Interviewer: The target is a helix-turn-helix domain protein from Bacteroidota: MLFNLIGKSMAKREKVNLNRLRIVLAEKNKTNRWLAEQLGVTEGTVSKWATNTHQPTLETLYQISVLFKIDIHDLIESTLPKK

The starting nanobody, numbered sequentially, is: QVQLVESGGGPVEAGGSLRLSCAASGRTFSIFFMAWFRQAPGKEREFLSVLNFLGDVRSIADSVKGRFTMSRDPAKITVYLQMNGLKPEDTAVYYCAASRKPLAGLYYRPDRYDDWGQGTQVTVSS

The predicted pose of the binder on its target:
């Protein structure tokens, strides 16, 4: 029992936020459903991207950037040191 | 700009099968949807089928449902139209089209597509 709880905690800690789709959707006041309809994908697919449990391809990020008329870099978490 | 080239048309006997191909080149990462249309002599272009950039088929026209299947090559931006049980009324020029914009459910309208191939003739004899 204790080993299982530690294992689950370690697995959840490994989730990495690489895309900023959830943030951009919120900034544009758009839902996962709306984006799914625009791209012709399922809402579940968009949800997995927005929660960073799955990553969109670079091609998909390009299409999202065109749709929102934003820089593709707004959809990707920065890796550069600040300052 | 996207260039589309259809191939695989030709004469075929009724009841036969053909597989059409459409190879896309140029700025292919800008494609949201790809579709097949056809145009018989003296008629307007007829929507057949559409798939999204992930390769999922989103619609197929009732007139060809069960006989025609649209698919995509996962390794490249080439779409196919498998046509089975061909009838003389399937005789037409078949066009591949691409939209660089979301279609918002209006995938059956030709004016929603930005790029078109030259077409390939399919002729079904009795």
């Amino acid at each position: 029992m204790l080993f299982n709880l530690i294992g689950k905690s370690m697995a959840k800690r490994e989730k990495v936020n690489l895309n900023r789709l959830r943030i951009v959707l919120a900034e544009k006041n758009k839902t996962n459903r709306w984006l799914a309809e625009q791209l012709g994908v399922t809402e579940g697919t968009v949800s997995k991207w927005a929660t960073n449990t799955h990553q969109p391809t670079l091609e998909t990020l390009y299409q999202i950037s065109v749709l929102f008329k934003i820089d593709i870099h707004d959809l990707i978490e920065s890796t550069l040191p600040k300052k | 700009q996207v260039q589309l080239v259809e191939s695989g048309g030709g004469p075929v006997e009724a009841g036969g099968s053909l597989r059409l191909s459409c190879a896309a080149s140029g700025r292919t990462f800008s494609i949201f949807f790809m579709a097949w249309f056809r145009q018989a002599p003296g008629k307007e272009r007829e929507f057949l089928s559409v798939l999204n950039f992930l390769g999922d088929v989103r619609s197929i026209a009732d007139s060809v449902k069960g006989r025609f299947t649209m698919s995509r090559d996962p390794a490249k931006i080439t779409v196919y139209l498998q046509m089975n049980g061909l009838k003389p009324e399937d005789t037409a020029v078949y066009y591949c089209a691409a939209s660089r914009k979301p279609l918002a459910g209006l995938y059956y309208r030709p004016d929603r597509y930005d790029d078109w191939g030259q077409g390939t003739q399919v002729t079904v004899s009795s």

Designer: All structures and binding changes here are computed predictions, not laboratory measurements.

Interviewer: If the binder carries F33→Y in CDR1 and R58→Y in CDR2, does predicted binding get stronger? Neither original residue has known contacts, since the starting design has no reliable placement on the target.

Designer: No, it weakens. The mutant has no reliable placement either, so contacts cannot explain the loss.

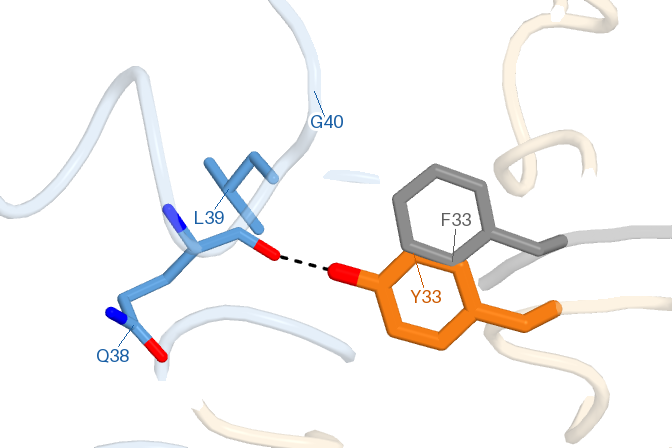
F33→Y near target Q38, L39 and G40, with the old side chain gray, the new one orange and target residues blue. The close-ups each come from a single predicted structure, whose polar contacts are dashed; the text goes by what most predictions agree on, which may be fewer bonds.

Interviewer: Is the mutant with F32→L in CDR1 and N52→K in CDR2 a stronger predicted binder than the starting design?

Designer: No, weaker. Its position remains uncertain, and the substitutions cannot be judged separately.

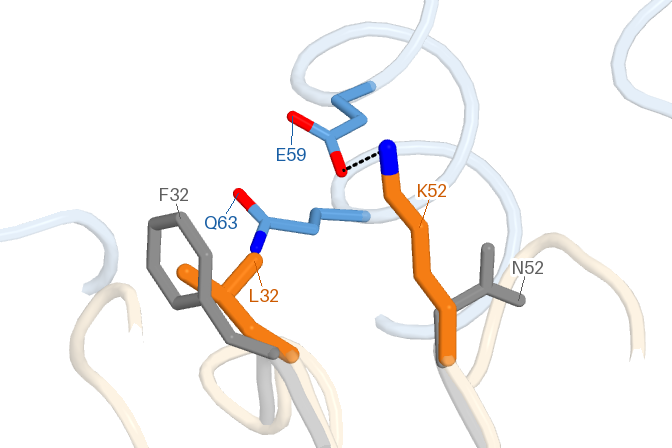
F32→L and N52→K near target E59 and Q63, with the old binder overlaid on the new pose.

Interviewer: F53→H, in CDR2: keep or toss?

Designer: Toss; predicted binding worsens. Histidine is more polar than phenylalanine, but without a trustworthy complex I cannot say whether that matters.

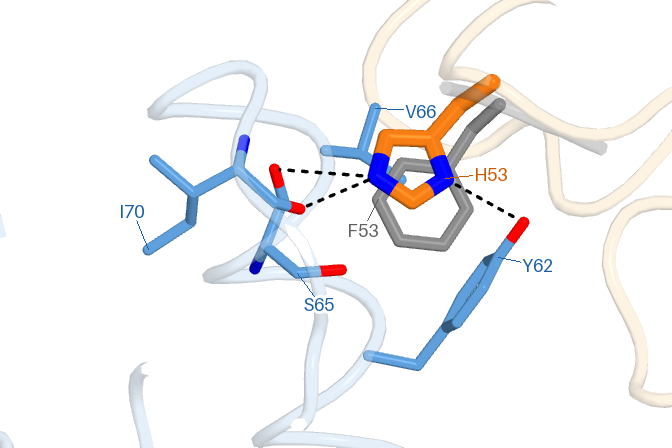
F53→H near target Y62, S65, V66 and I70, with the old binder overlaid on the new pose.

Interviewer: Is T28→S with F33→Y, both in CDR1, harmful or helpful to the modelled complex?

Designer: Harmful, with no dependable contacts to explain why. Both mutants carrying Y33 lose ground, though neither isolates it. The starting design remains the current lead.

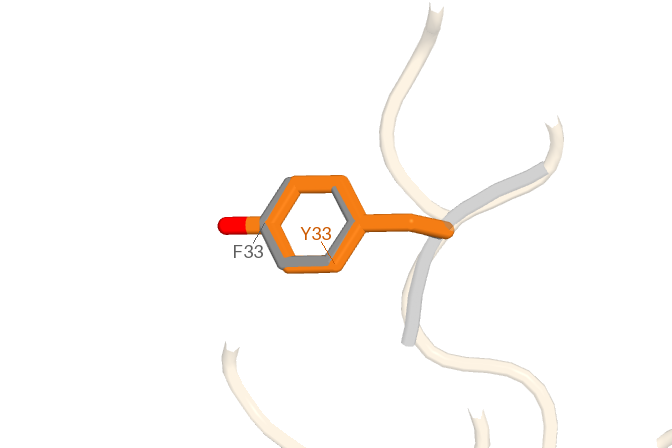
F33→Y with the old binder overlaid on the new pose and no target residue close enough to draw.

Interviewer: Tell me if F32→L with R58→I compromises predicted binding.

Designer: It doesn't; it greatly strengthens it, and this becomes the current lead. The binder now has a credible position, with its L32 against target Q63 and its I58 against target G40. Glycine leaves the backbone exposed, which may suit compact isoleucine better than long, charged arginine. Neither substitution earns the credit alone.

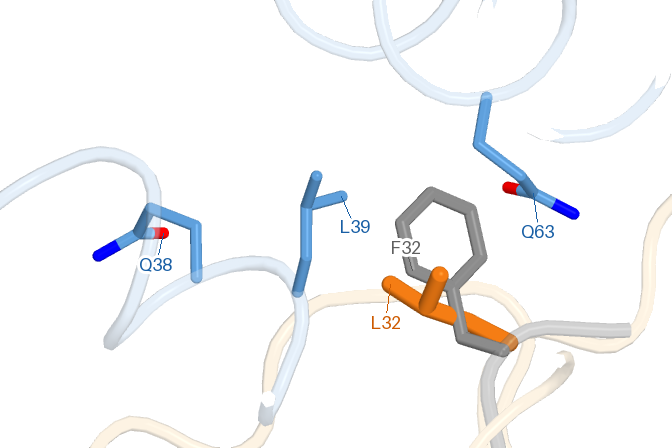
F32→L near target Q38, L39 and Q63.

Interviewer: Binder S30, in CDR1, grazes target Y62 and Q63, while binder F53 rests against L39, E59, T60 and Q63. With S30→L and F53→S, would you predict a stronger or weaker binder?

Designer: Much weaker, and the placement becomes uncertain. Serine probably cannot fill the space that the aromatic ring covers, although L30 may contribute.

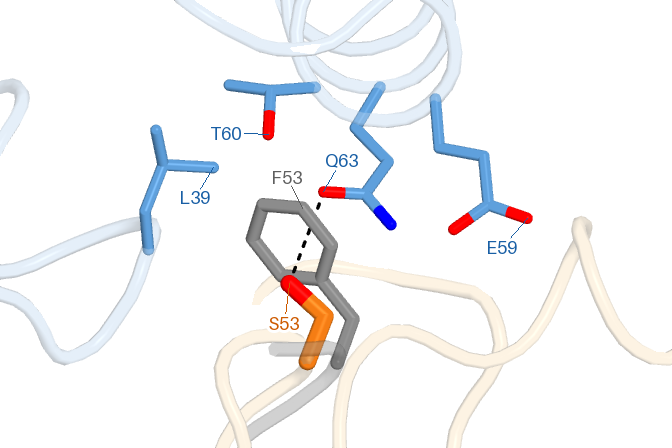
F53→S near target L39, E59, T60 and Q63.

Interviewer: Binder F33 lies against target L39 and G40, and binder P102, in CDR3, against Q38 and L67. Would F33→I with P102→Y strengthen predicted binding?

Designer: No, it weakens sharply, leaving no convincing arrangement. Isoleucine lacks the flat face of phenylalanine, and tyrosine is bulkier and less constraining than proline. Either could disturb the fit.

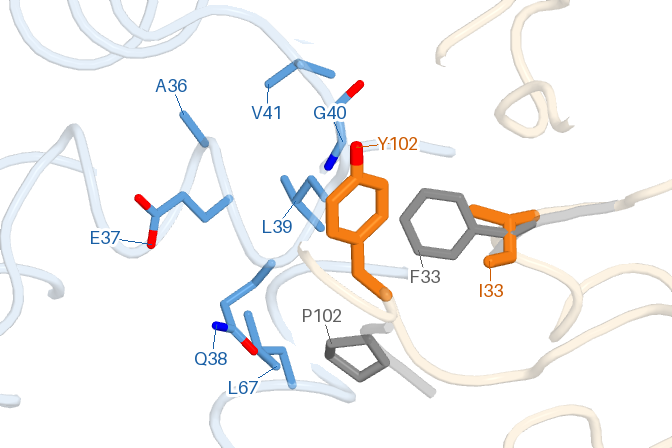
P102→Y and F33→I near target Q38, L39, G40 and L67, with the mutant overlaid on the earlier pose.

Interviewer: Binder A104, in CDR3, has no consistent target contact. Is A104→V a stronger predicted binder than the current lead?

Designer: Yes, stronger, and it carries forward. V104 brushes target E37 and Q38. The larger, branched side chain may add a little contact or steady the loop, but so light a touch is only a partial explanation.

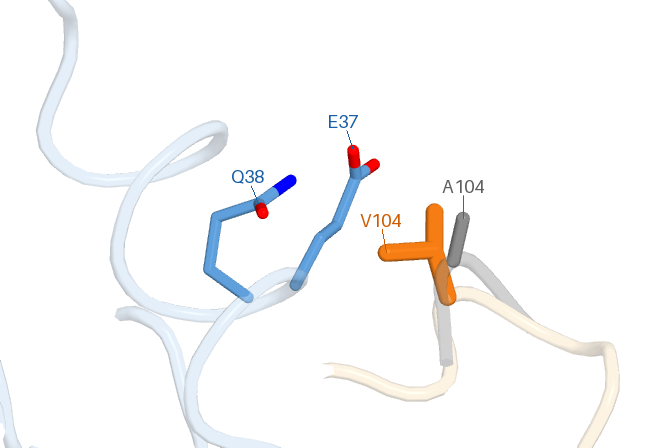
A104→V near target E37 and Q38.

Interviewer: Then V104→T, replacing that lightly touching valine: keep or toss?

Designer: Either; predicted binding is about the same, so the current lead retains valine. T104 still grazes target Q38. Threonine has nearly the shape of valine, suggesting that shape matters more than polarity at this edge.

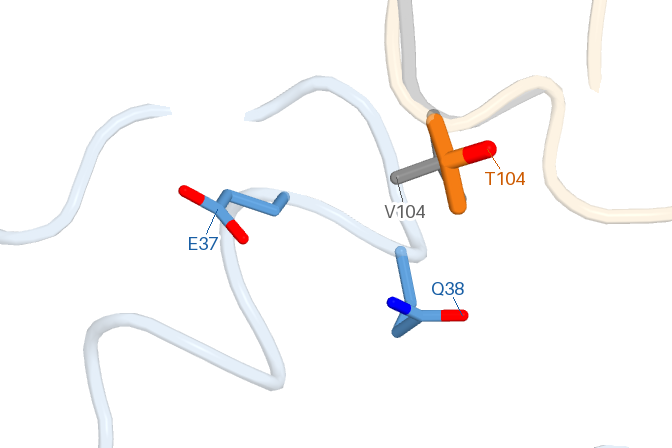
V104→T near target E37 and Q38.

Interviewer: Binder L54, in CDR2, nestles against target V41 and W49, while binder R112, in CDR3, makes no lasting contact. Is L54→F with R112→E harmful or helpful?

Designer: Very harmful in the prediction, which no longer places the binder reliably. Phenylalanine may crowd the hydrophobic patch, or the charge reversal may unsettle CDR3.

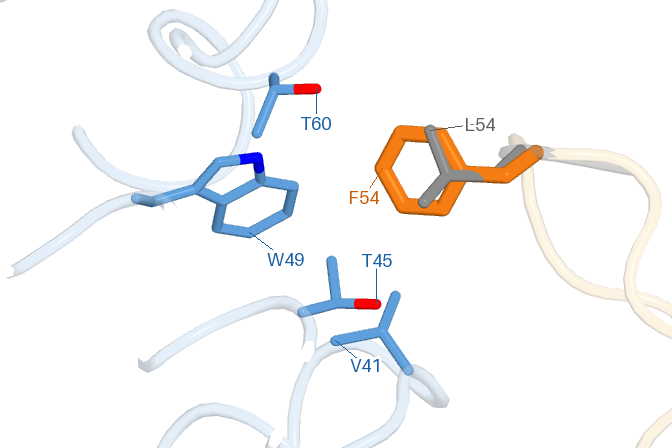
L54→F near target V41, T45, W49 and T60, with the mutant overlaid on the earlier pose.

Interviewer: Binder N52 hydrogen-bonds to the backbone of target G40. Tell me if N52→D compromises predicted binding.

Designer: Yes, severely, and no dependable contacts remain. Aspartate is almost the same shape, but it is charged and normally cannot donate a hydrogen bond. If asparagine donates to the backbone carbonyl of G40, that would explain the loss.

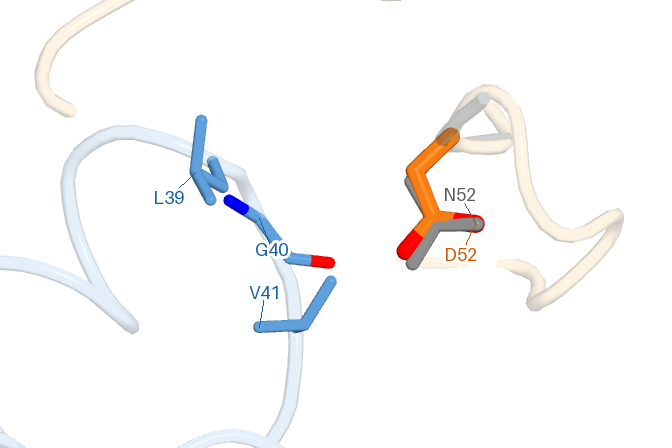
N52→D near target L39, G40 and V41, with the mutant overlaid on the earlier pose.

Interviewer: With N52→L at that same hydrogen-bonding position, would you predict a stronger or weaker binder?

Designer: Far weaker, again without a settled position. Leucine is similar in size and uncharged, but its side chain cannot hydrogen-bond. Together with aspartate, this suggests that the amide itself matters.

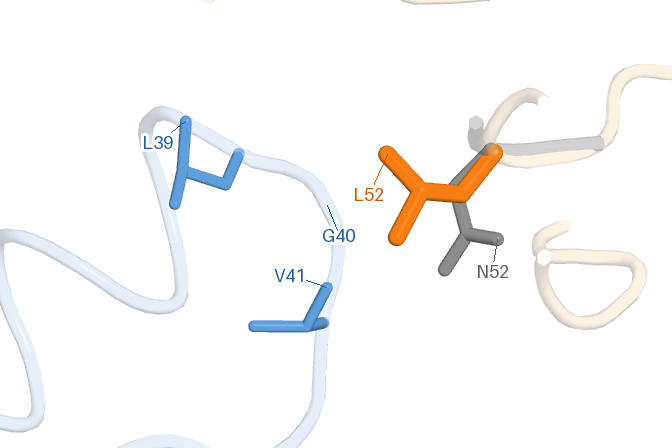
N52→L near target L39, G40 and V41, with the mutant overlaid on the earlier pose.

Interviewer: Binder L32 leans on target Q63, and N52 still bonds to G40. Would L32→Y with N52→Y strengthen predicted binding?

Designer: No, it weakens greatly, and the placement is doubtful. Losing the amide could be enough, so this says little about Y32 itself.

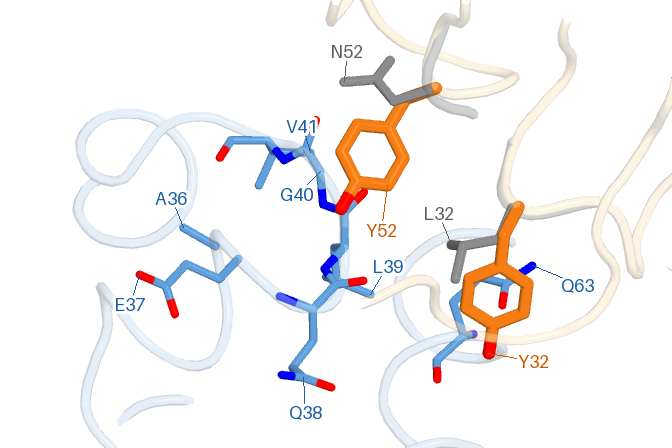
L32→Y and N52→Y near target L39, G40, V41 and Q63, with the mutant overlaid on the earlier pose.

Interviewer: Is L54→R, replacing the leucine against target V41 and W49, a stronger predicted binder than the current lead?

Designer: No, much weaker, with no trustworthy complex. Arginine can stack on tryptophan, but here its length and charge probably suit the nonpolar patch poorly. Both replacements tried at this position are larger than leucine, so space may be limited.

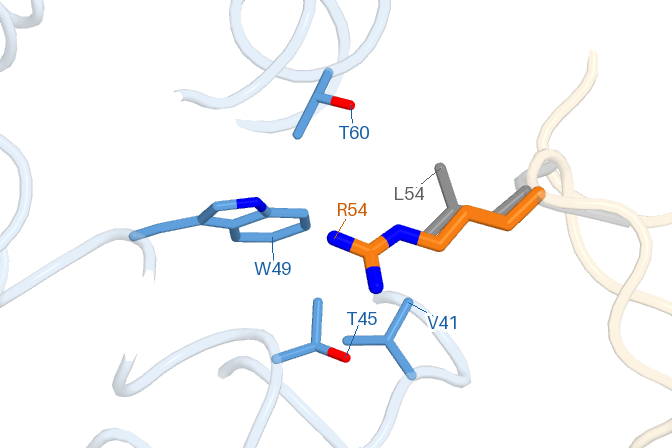
L54→R near target V41, T45, W49 and T60, with the mutant overlaid on the earlier pose.

Interviewer: In the current lead, binder P102 sits against target Q38. P102→A: keep or toss?

Designer: Toss; predicted binding worsens. A102 still meets Q38, so the contacts don't explain it. The proline ring may hold CDR3 in shape or offer a little more surface.

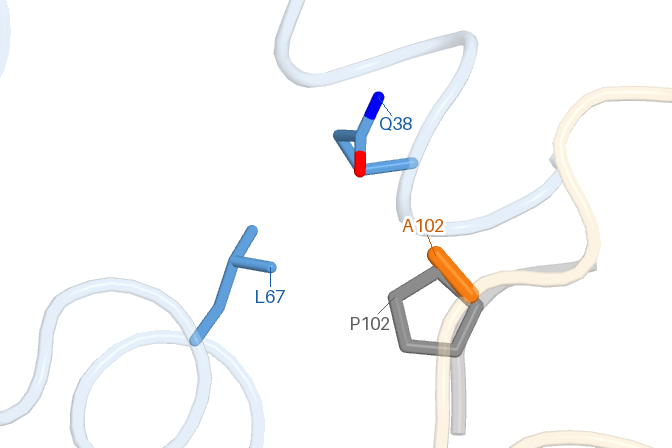
P102→A near target Q38 and L67.

Interviewer: In CDR1, binder F29 touches target Y62, and both F29 and S30 make backbone hydrogen bonds to target Q63. Is F29→L with S30→D harmful or helpful?

Designer: Helpful in the prediction, and it becomes the current lead. L29 keeps the Y62 contact and the bond to Q63, and also reaches target E59. D30 hydrogen-bonds to Y62 instead of Q63. Leucine may fit the helix surface better, and a carboxylate is a good partner for a tyrosine hydroxyl, but their contributions cannot be separated.

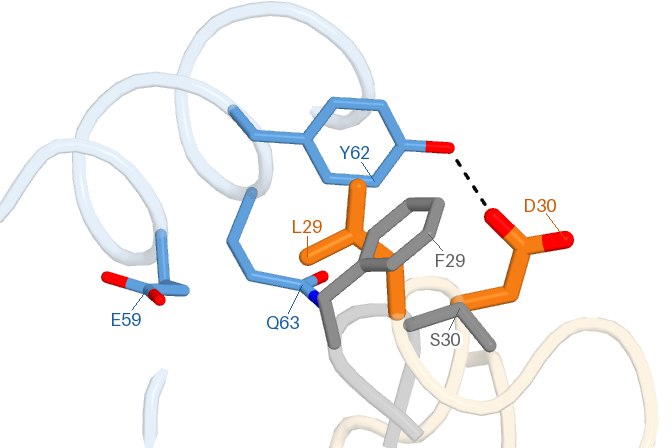
F29→L and S30→D near target E59, Y62 and Q63.

Interviewer: Binder F33 covers target L39 and G40, and binder I58 also meets G40. Tell me if F33→W with I58→L compromises predicted binding.

Designer: Yes, heavily, and the binder's position becomes unclear. Both positions stay hydrophobic, so shape is the likely issue: tryptophan is larger, and leucine branches farther from the backbone.

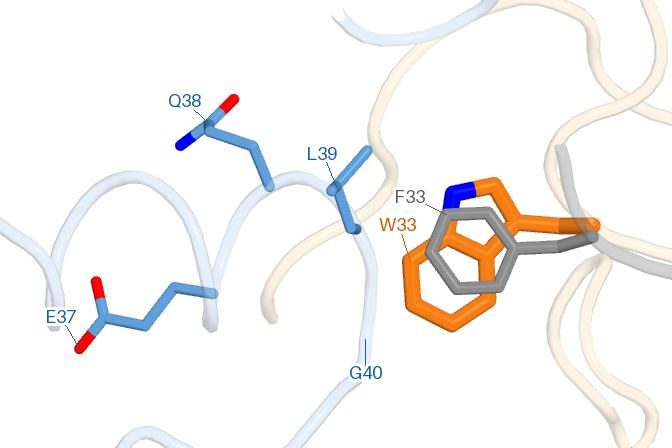
F33→W near target E37, Q38, L39 and G40.

Interviewer: Binder L29 contacts target E59 and Y62 and bonds to Q63, while binder P102 touches Q38 and L67. With L29→I and P102→I, would you predict a stronger or weaker binder?

Designer: Much weaker, with no credible placement. Branching close to the backbone could distort CDR1, and losing proline could loosen CDR3. The latter would fit the other mutants at 102.

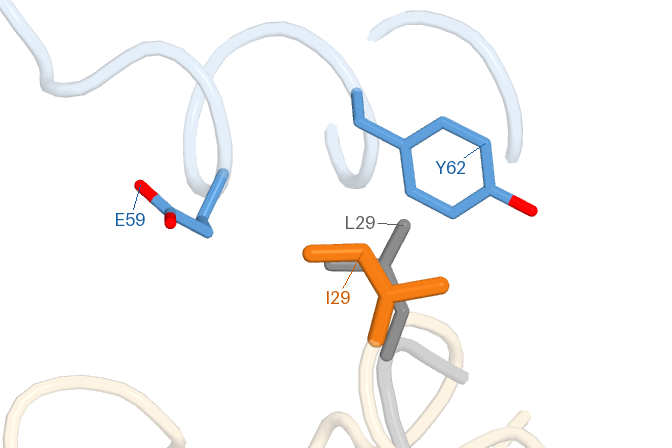
L29→I near target E59 and Y62.

Interviewer: Which design comes out best overall?

Designer: The one carrying F29→L, S30→D, F32→L, R58→I and A104→V. Its predicted binding is far better than that of the starting design, though confidence in the interface is only moderate.

Its sequence is: QVQLVESGGGPVEAGGSLRLSCAASGRTLDILFMAWFRQAPGKEREFLSVLNFLGDVISIADSVKGRFTMSRDPAKITVYLQMNGLKPEDTAVYYCAASRKPLVGLYYRPDRYDDWGQGTQVTVSS

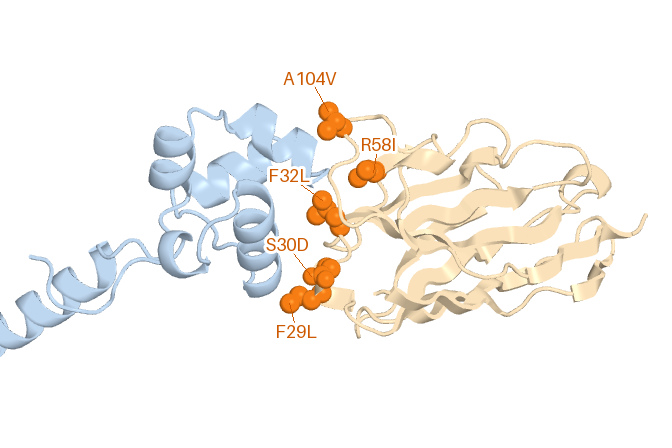
The final complex, with the target pale blue, the binder pale orange and side chains that differ from the start as orange spheres.

Interviewer: So what does this target want from a binder?

Designer: The predictions favor closely fitted hydrophobic side chains with a few well-placed hydrogen bonds. Along the target helix bearing E59, Y62 and Q63, they favor binder leucines at 29 and 32, aspartate at 30 bonding to Y62, and backbone bonds from L29 and I31 to Q63. Binder F53 bridges from that helix to target L39.

Around target L39 and G40, they favor binder F33 and I58, with the amide of N52 bonding to the G40 backbone. Binder L54 suits target W49, and P102 suits Q38 and L67. At the rim, position 104 does well with a small branched residue, valine or threonine.

Substitutions made alone argue against aspartate or leucine at 52, arginine at 54 and alanine at 102, as well as histidine at 53 in the starting design. Paired substitutions suggest, less firmly, avoiding a small polar residue at 53, extra bulk at 54 or 102, and changes to the ring at 33.